# Minibinder substitutions at the ATG12 interface

Target, ubiquitin-like protein ATG12: MSDCLTHSYIYIDVLLKAVGDTPIMKTKKWSVEKGRTVQSLSQFISRFLKMEANEQLFIYVNQSFSPSPDQEVGVLFECFGSDGKLVLHYCKSQAWG

Starting binder: PSPESKARLLDLIDELLTEAEGLRPEDARILRAMFRTAKEATRRARSEDEIARSMSMTMNGFDRLERAKAQQ

Every structure and effect described here comes from computational prediction, not from measurement.

## Helix 3 beside the target's strand

The first mutant combined Ala52→Tyr and Ser56→Phe in binder helix 3, and predicted binding was reduced. Ala52 had only grazed target Ser31, while Ser56 had hydrogen-bonded to that residue's backbone. The mutant could not be placed reliably, so lost hydrogen bonding and crowding by two rings were only possible explanations. The starting design remained the template, the best design so far.

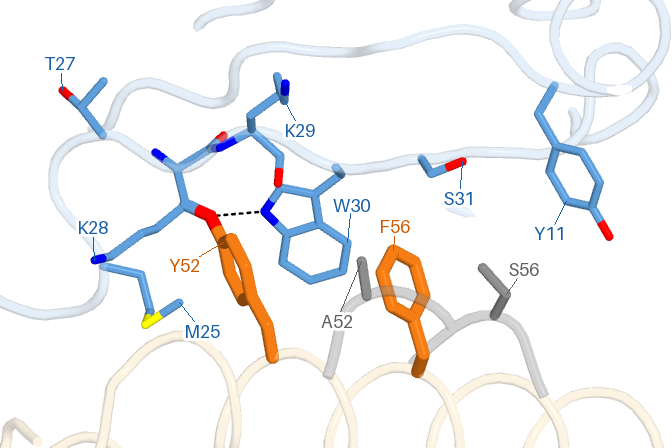
Ala52→Tyr and Ser56→Phe near target Tyr11, Lys29, Trp30 and Ser31, with old side chains gray, new ones orange and target residues blue. Here and below, any dashes link polar atoms that lie close in one sampled model; the text goes by what most predictions agree on, which may be fewer bonds.

Ala52→Arg alone left predicted binding essentially unchanged. The longer side chain reached target Lys29, but pairing two positive charges may have offset the added packing. The template stayed as it was.

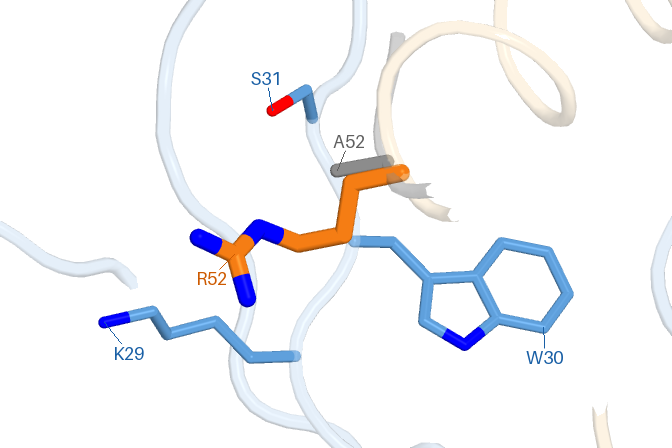
Ala52→Arg with target Lys29, Trp30 and Ser31.

Ala52→Arg together with Glu66→His ranked higher and became the template. Arg52 again lay against the like-charged target Lys29. Farther along helix 3, Glu66 had lacked a stable partner, whereas His66 brushed target Gln43. Since Arg52 alone had made little difference, the gain probably came from His66 or the combination, although so light a contact hardly explained it.

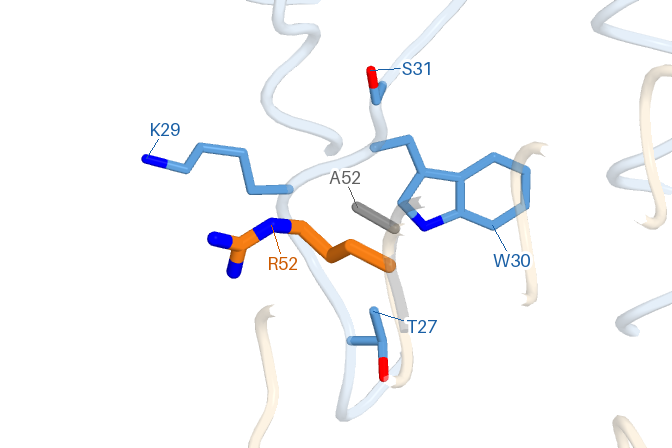
Ala52→Arg with target Thr27, Lys29, Trp30 and Ser31.

## Helix 1 near target Phe48

With Arg8→Glu in binder helix 1, computed binding went down. Arg8 had hydrogen-bonded to the backbones of target Arg47 and Phe48 and rested against Phe48 and Lys50, despite the lysine's like charge. Glu8 still touched Phe48 but leaned on target Lys26 and bonded to the Lys26 and Thr27 backbones. Binder Glu4 also gained contact with Lys26, while binder Ser5 lost its bond to Thr27. Arginine's bonds at the end of the target helix seemed to outweigh the repulsion, and it was kept.

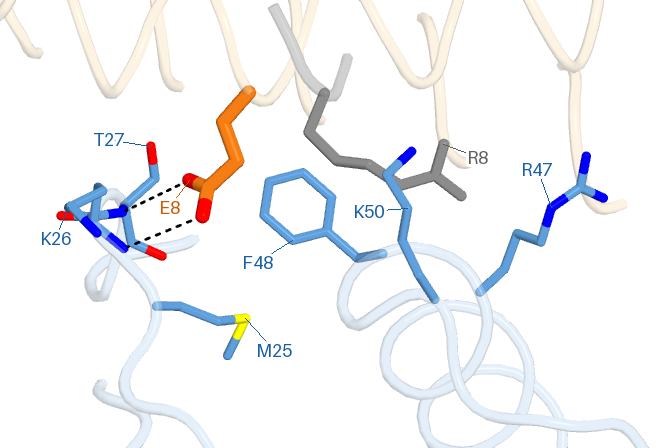
Arg8→Glu with target Lys26, Thr27, Arg47, Phe48 and Lys50.

## Helix 3 facing target Arg36 and Phe44

Met59→Leu decreased predicted affinity and was dropped. The methionine had nestled among target Trp30, Val32, Arg36 and Phe44. No dependable arrangement emerged for the mutant, but a shorter, branched side chain may fit this site less well than a flexible one.

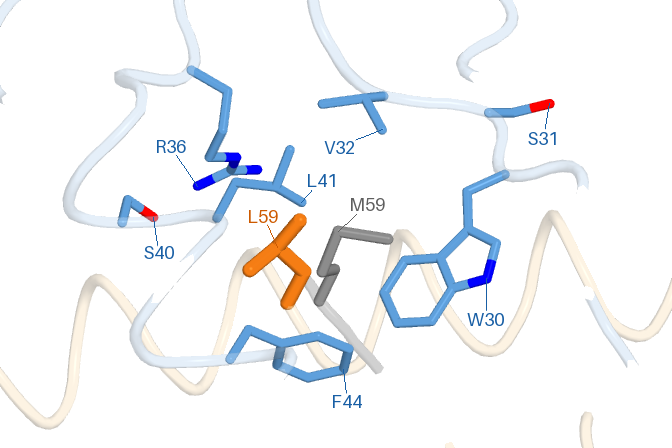
Met59→Leu with target Trp30, Val32, Arg36 and Phe44.

Pairing Met59→Trp with Asp63→Asn also ranked lower than the template. It put a rigid ring in the methionine's site and removed a negative charge that had lightly touched target Arg36 and Ser40. The new contacts were uncertain, and neither substitution could be blamed alone. Still, both mutants at position 59 were consistent with shape mattering as well as hydrophobicity.

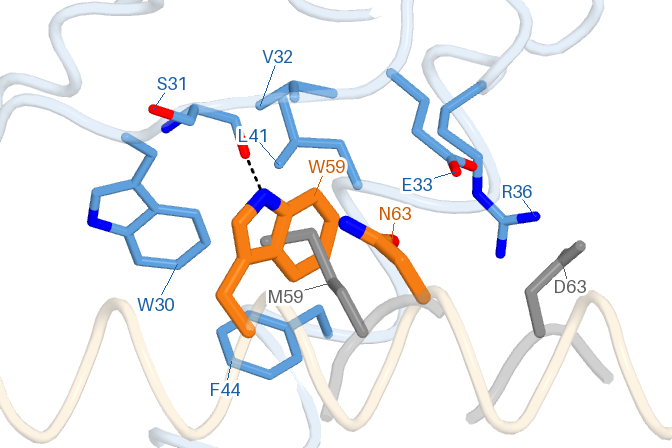
Met59→Trp and Asp63→Asn with target Trp30, Val32, Arg36 and Phe44.

Predicted binding was improved by Asp63→Glu, which was carried forward. Where aspartate had scarcely reached the target, glutamate formed a salt bridge with its Arg36 and a hydrogen bond to its Ser40. One extra methylene apparently brought the same charge within range of both.

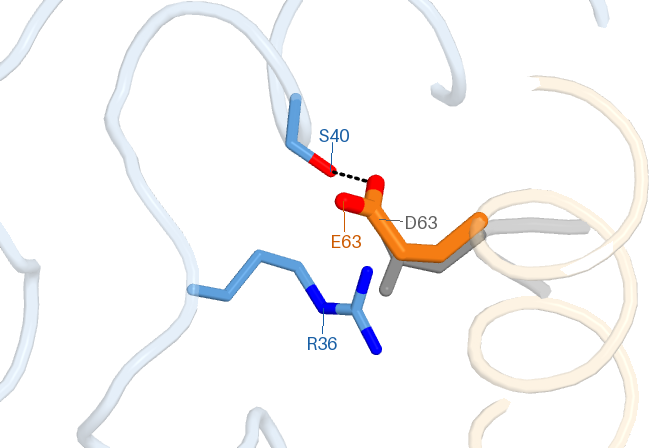
Asp63→Glu with target Arg36 and Ser40.

Ile51→Met with Glu63→Ile sent computed binding sharply down, and the template was retained. Ile51 had made only glancing contact with target Thr27. The mutant's placement was unreliable, but isoleucine cannot reproduce glutamate's bonds to target Arg36 and Ser40, making position 63 the likelier, though unproven, cause.

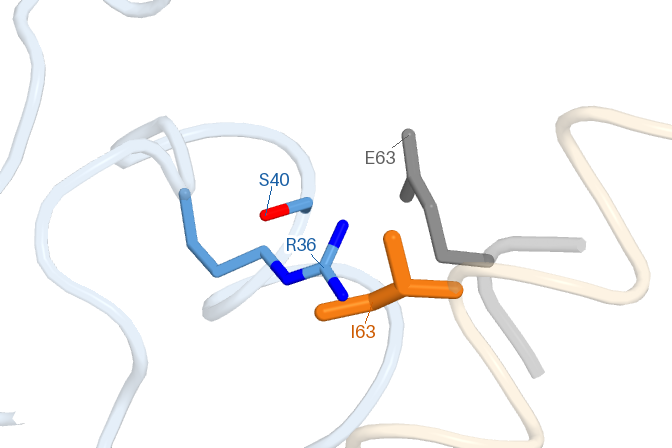
Glu63→Ile with target Arg36 and Ser40.

## Packing against the target's helix

Phe62→Met in binder helix 3 greatly reduced predicted binding and was discarded. The ring had lain across target Gln43, Phe44 and Arg47, and the mutant had no well-defined binding arrangement. A broad, flat side chain probably covers this surface better than a thin, flexible one.

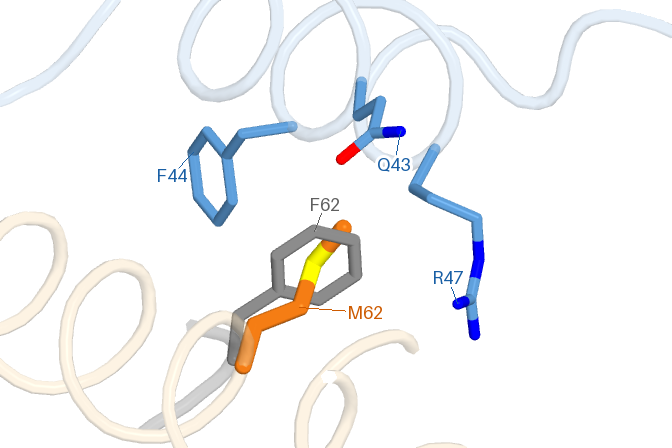
Phe62→Met with target Gln43, Phe44 and Arg47.

The mutant carrying Leu16→Phe and Ile51→Leu increased predicted affinity and became the template. On helix 1, Leu16 had just reached target Arg47, whereas Phe16 packed against both Arg47 and Phe44. Leu51 touched target Thr27 as lightly as isoleucine had, and binder Ser2 lost contact with target Lys26. The added aromatic packing was the more plausible source of the gain, although neither substitution was tested alone.

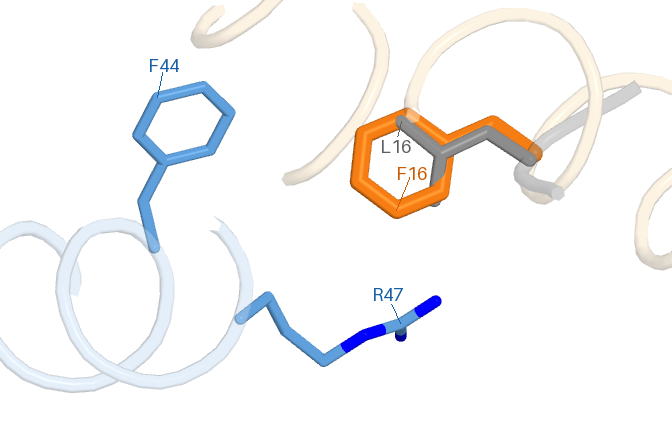
Leu16→Phe with target Phe44 and Arg47.

Leu51→Asn combined with Phe62→Met ranked far lower and was not kept. It replaced a marginal neighbor of target Thr27 and again removed the ring covering target Gln43, Phe44 and Arg47. New contacts could not be assigned, but the earlier single mutant suggested that losing Phe62 was enough to explain the drop.

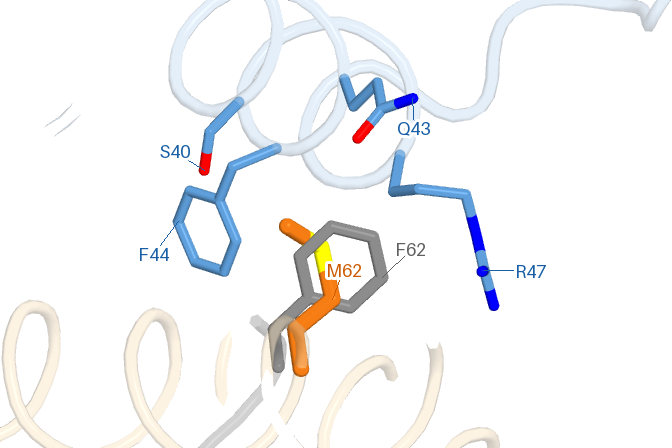
Phe62→Met with target Ser40, Gln43, Phe44 and Arg47.

Computed binding went down with Thr58→Met in helix 3. Both side chains contacted target Phe44, but the surroundings changed. Binder Leu9 gained packing with target Phe48, and binder Arg52 traded contact with target Trp30 for a salt bridge to target Asp13. Meanwhile binder Met55 lost both Phe44 and Phe48, suggesting that the larger residue disturbed its neighbor's fit. Thr58 stayed.

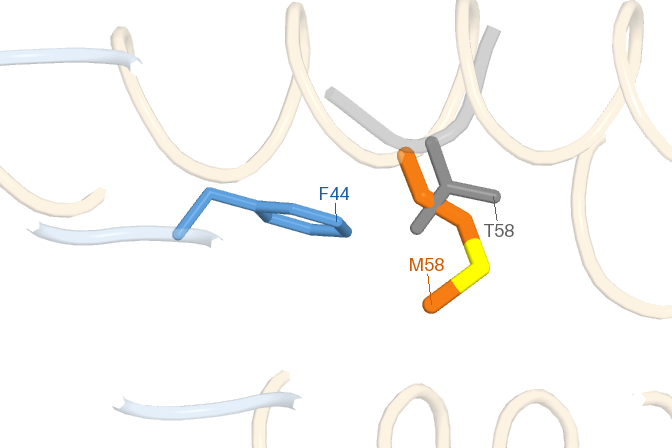
Thr58→Met with target Phe44.

Glu15→Tyr in helix 1, together with Ser56→His in helix 3, strongly decreased predicted affinity. The template, which was retained, used these positions for a salt bridge to target Arg47 and a hydrogen bond to the backbone of target Ser31. With no trustworthy model of the mutant complex, either the lost charge or the added bulk could have been responsible.

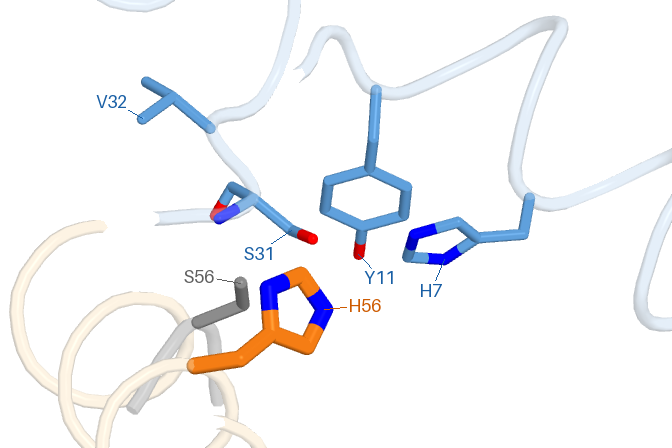
Ser56→His with target His7, Tyr11, Ser31 and Val32.

Phe62→Leu with His66→Asn ranked far below the template. Leu62 held on to target Phe44 but lost Gln43 and Arg47. Asn66 turned a faint contact with Gln43 into a hydrogen bond, while binder Ser5 lost its bond to the backbone of target Thr27. Although the substitutions were not separated, the result again fitted a need for the ring at position 62.

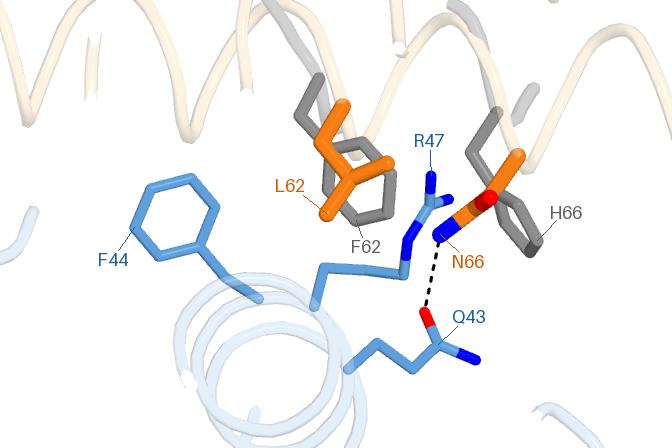
Phe62→Leu and His66→Asn with target Gln43, Phe44 and Arg47.

## The target's Thr27 loop and the binder's periphery

Ser5→Arg, near the start of helix 1, greatly reduced predicted binding and was set aside. Serine had hydrogen-bonded to both the backbone and side chain of target Thr27. Arginine instead lay against target Lys28 and Phe48. It was probably too long to make the same close bonds, and its charge may have suited this lysine-rich stretch poorly.

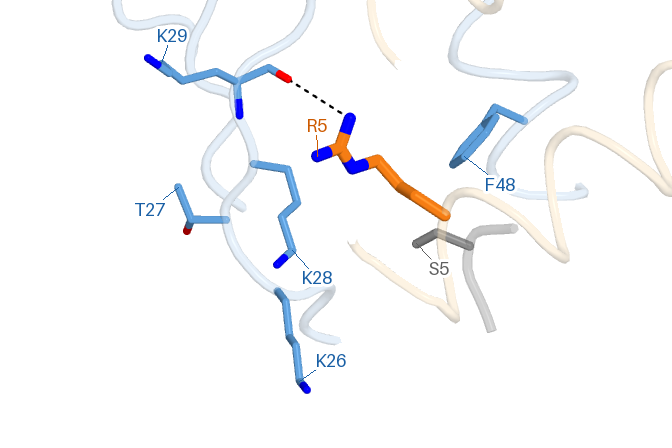
Ser5→Arg with target Lys26, Thr27, Lys28, Lys29 and Phe48.

With Thr37→Arg in binder helix 2, computed binding went up, and this mutant became the template. Neither residue made a persistent contact with the target, and binder Glu4 lost a salt bridge to target Lys26. The contacts did not explain the gain.

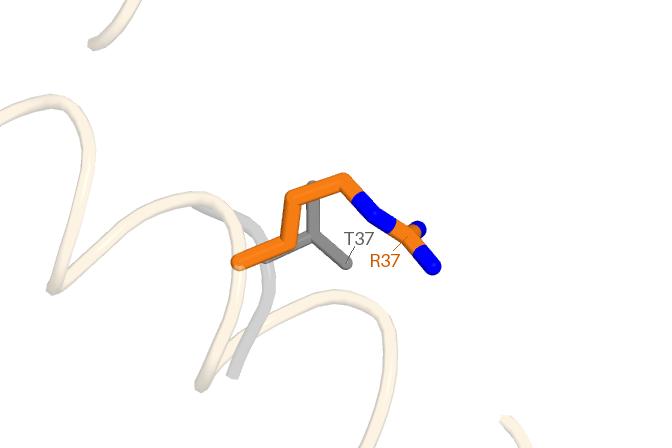
Thr37→Arg, with no target residue close enough to be drawn.

Ser5→Asn plus Ser56→Ala ranked lower and was not adopted. Asn5 touched and hydrogen-bonded to target Thr27 but lacked the bond to its backbone. Ala56 contacted target Tyr11 instead of bonding to the Ser31 backbone. Target Lys50 gained salt bridges with binder Asp11 and Glu15 and parted from binder Arg8, which also lost its bond to the backbone of target Arg47. The new salt bridges apparently did not make up for the lost backbone bonds.

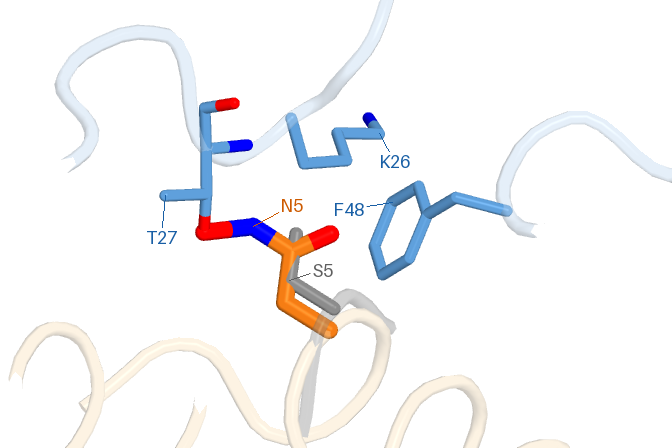
Ser5→Asn with target Lys26, Thr27 and Phe48.

## The whole interface

The best design carried Leu16→Phe, Thr37→Arg, Ile51→Leu, Ala52→Arg, Asp63→Glu and Glu66→His. It ranked far higher than the starting binder, and its interface was predicted with confidence.

Final binder: PSPESKARLLDLIDEFLTEAEGLRPEDARILRAMFRRAKEATRRARSEDELRRSMSMTMNGFERLHRAKAQQ

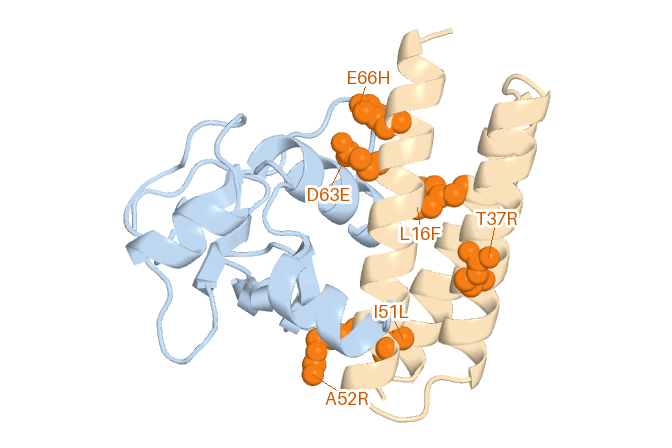
The final complex, with the target pale blue, the binder pale orange and side chains that differ from the start as orange spheres.

The predictions favored a hydrophobic center over target Trp30, Phe44 and Phe48, supplied by binder Leu12, Phe16, Met55, Thr58, Met59 and Phe62. Within it they preferred an aromatic ring at 62 and probably at 16, a flexible methionine at 59 and a compact residue at 58.

Around that center, the favored design set acidic side chains against the target's arginines: Glu15 and Glu19 for Arg47, and Glu63, with more reach than aspartate, for Arg36. Binder Asn60 bonded to target Tyr11 and Arg36, while binder Ser5, Arg8 and Ser56 supplied hydrogen bonds to the target's backbone.

The predictions argued against removing the ring at 62, lengthening the side chain at 5 or 58, or reversing the charge at 8. On the weaker evidence of paired substitutions, they also discouraged replacing Ser56 or giving up the negative charge at 15 or 63.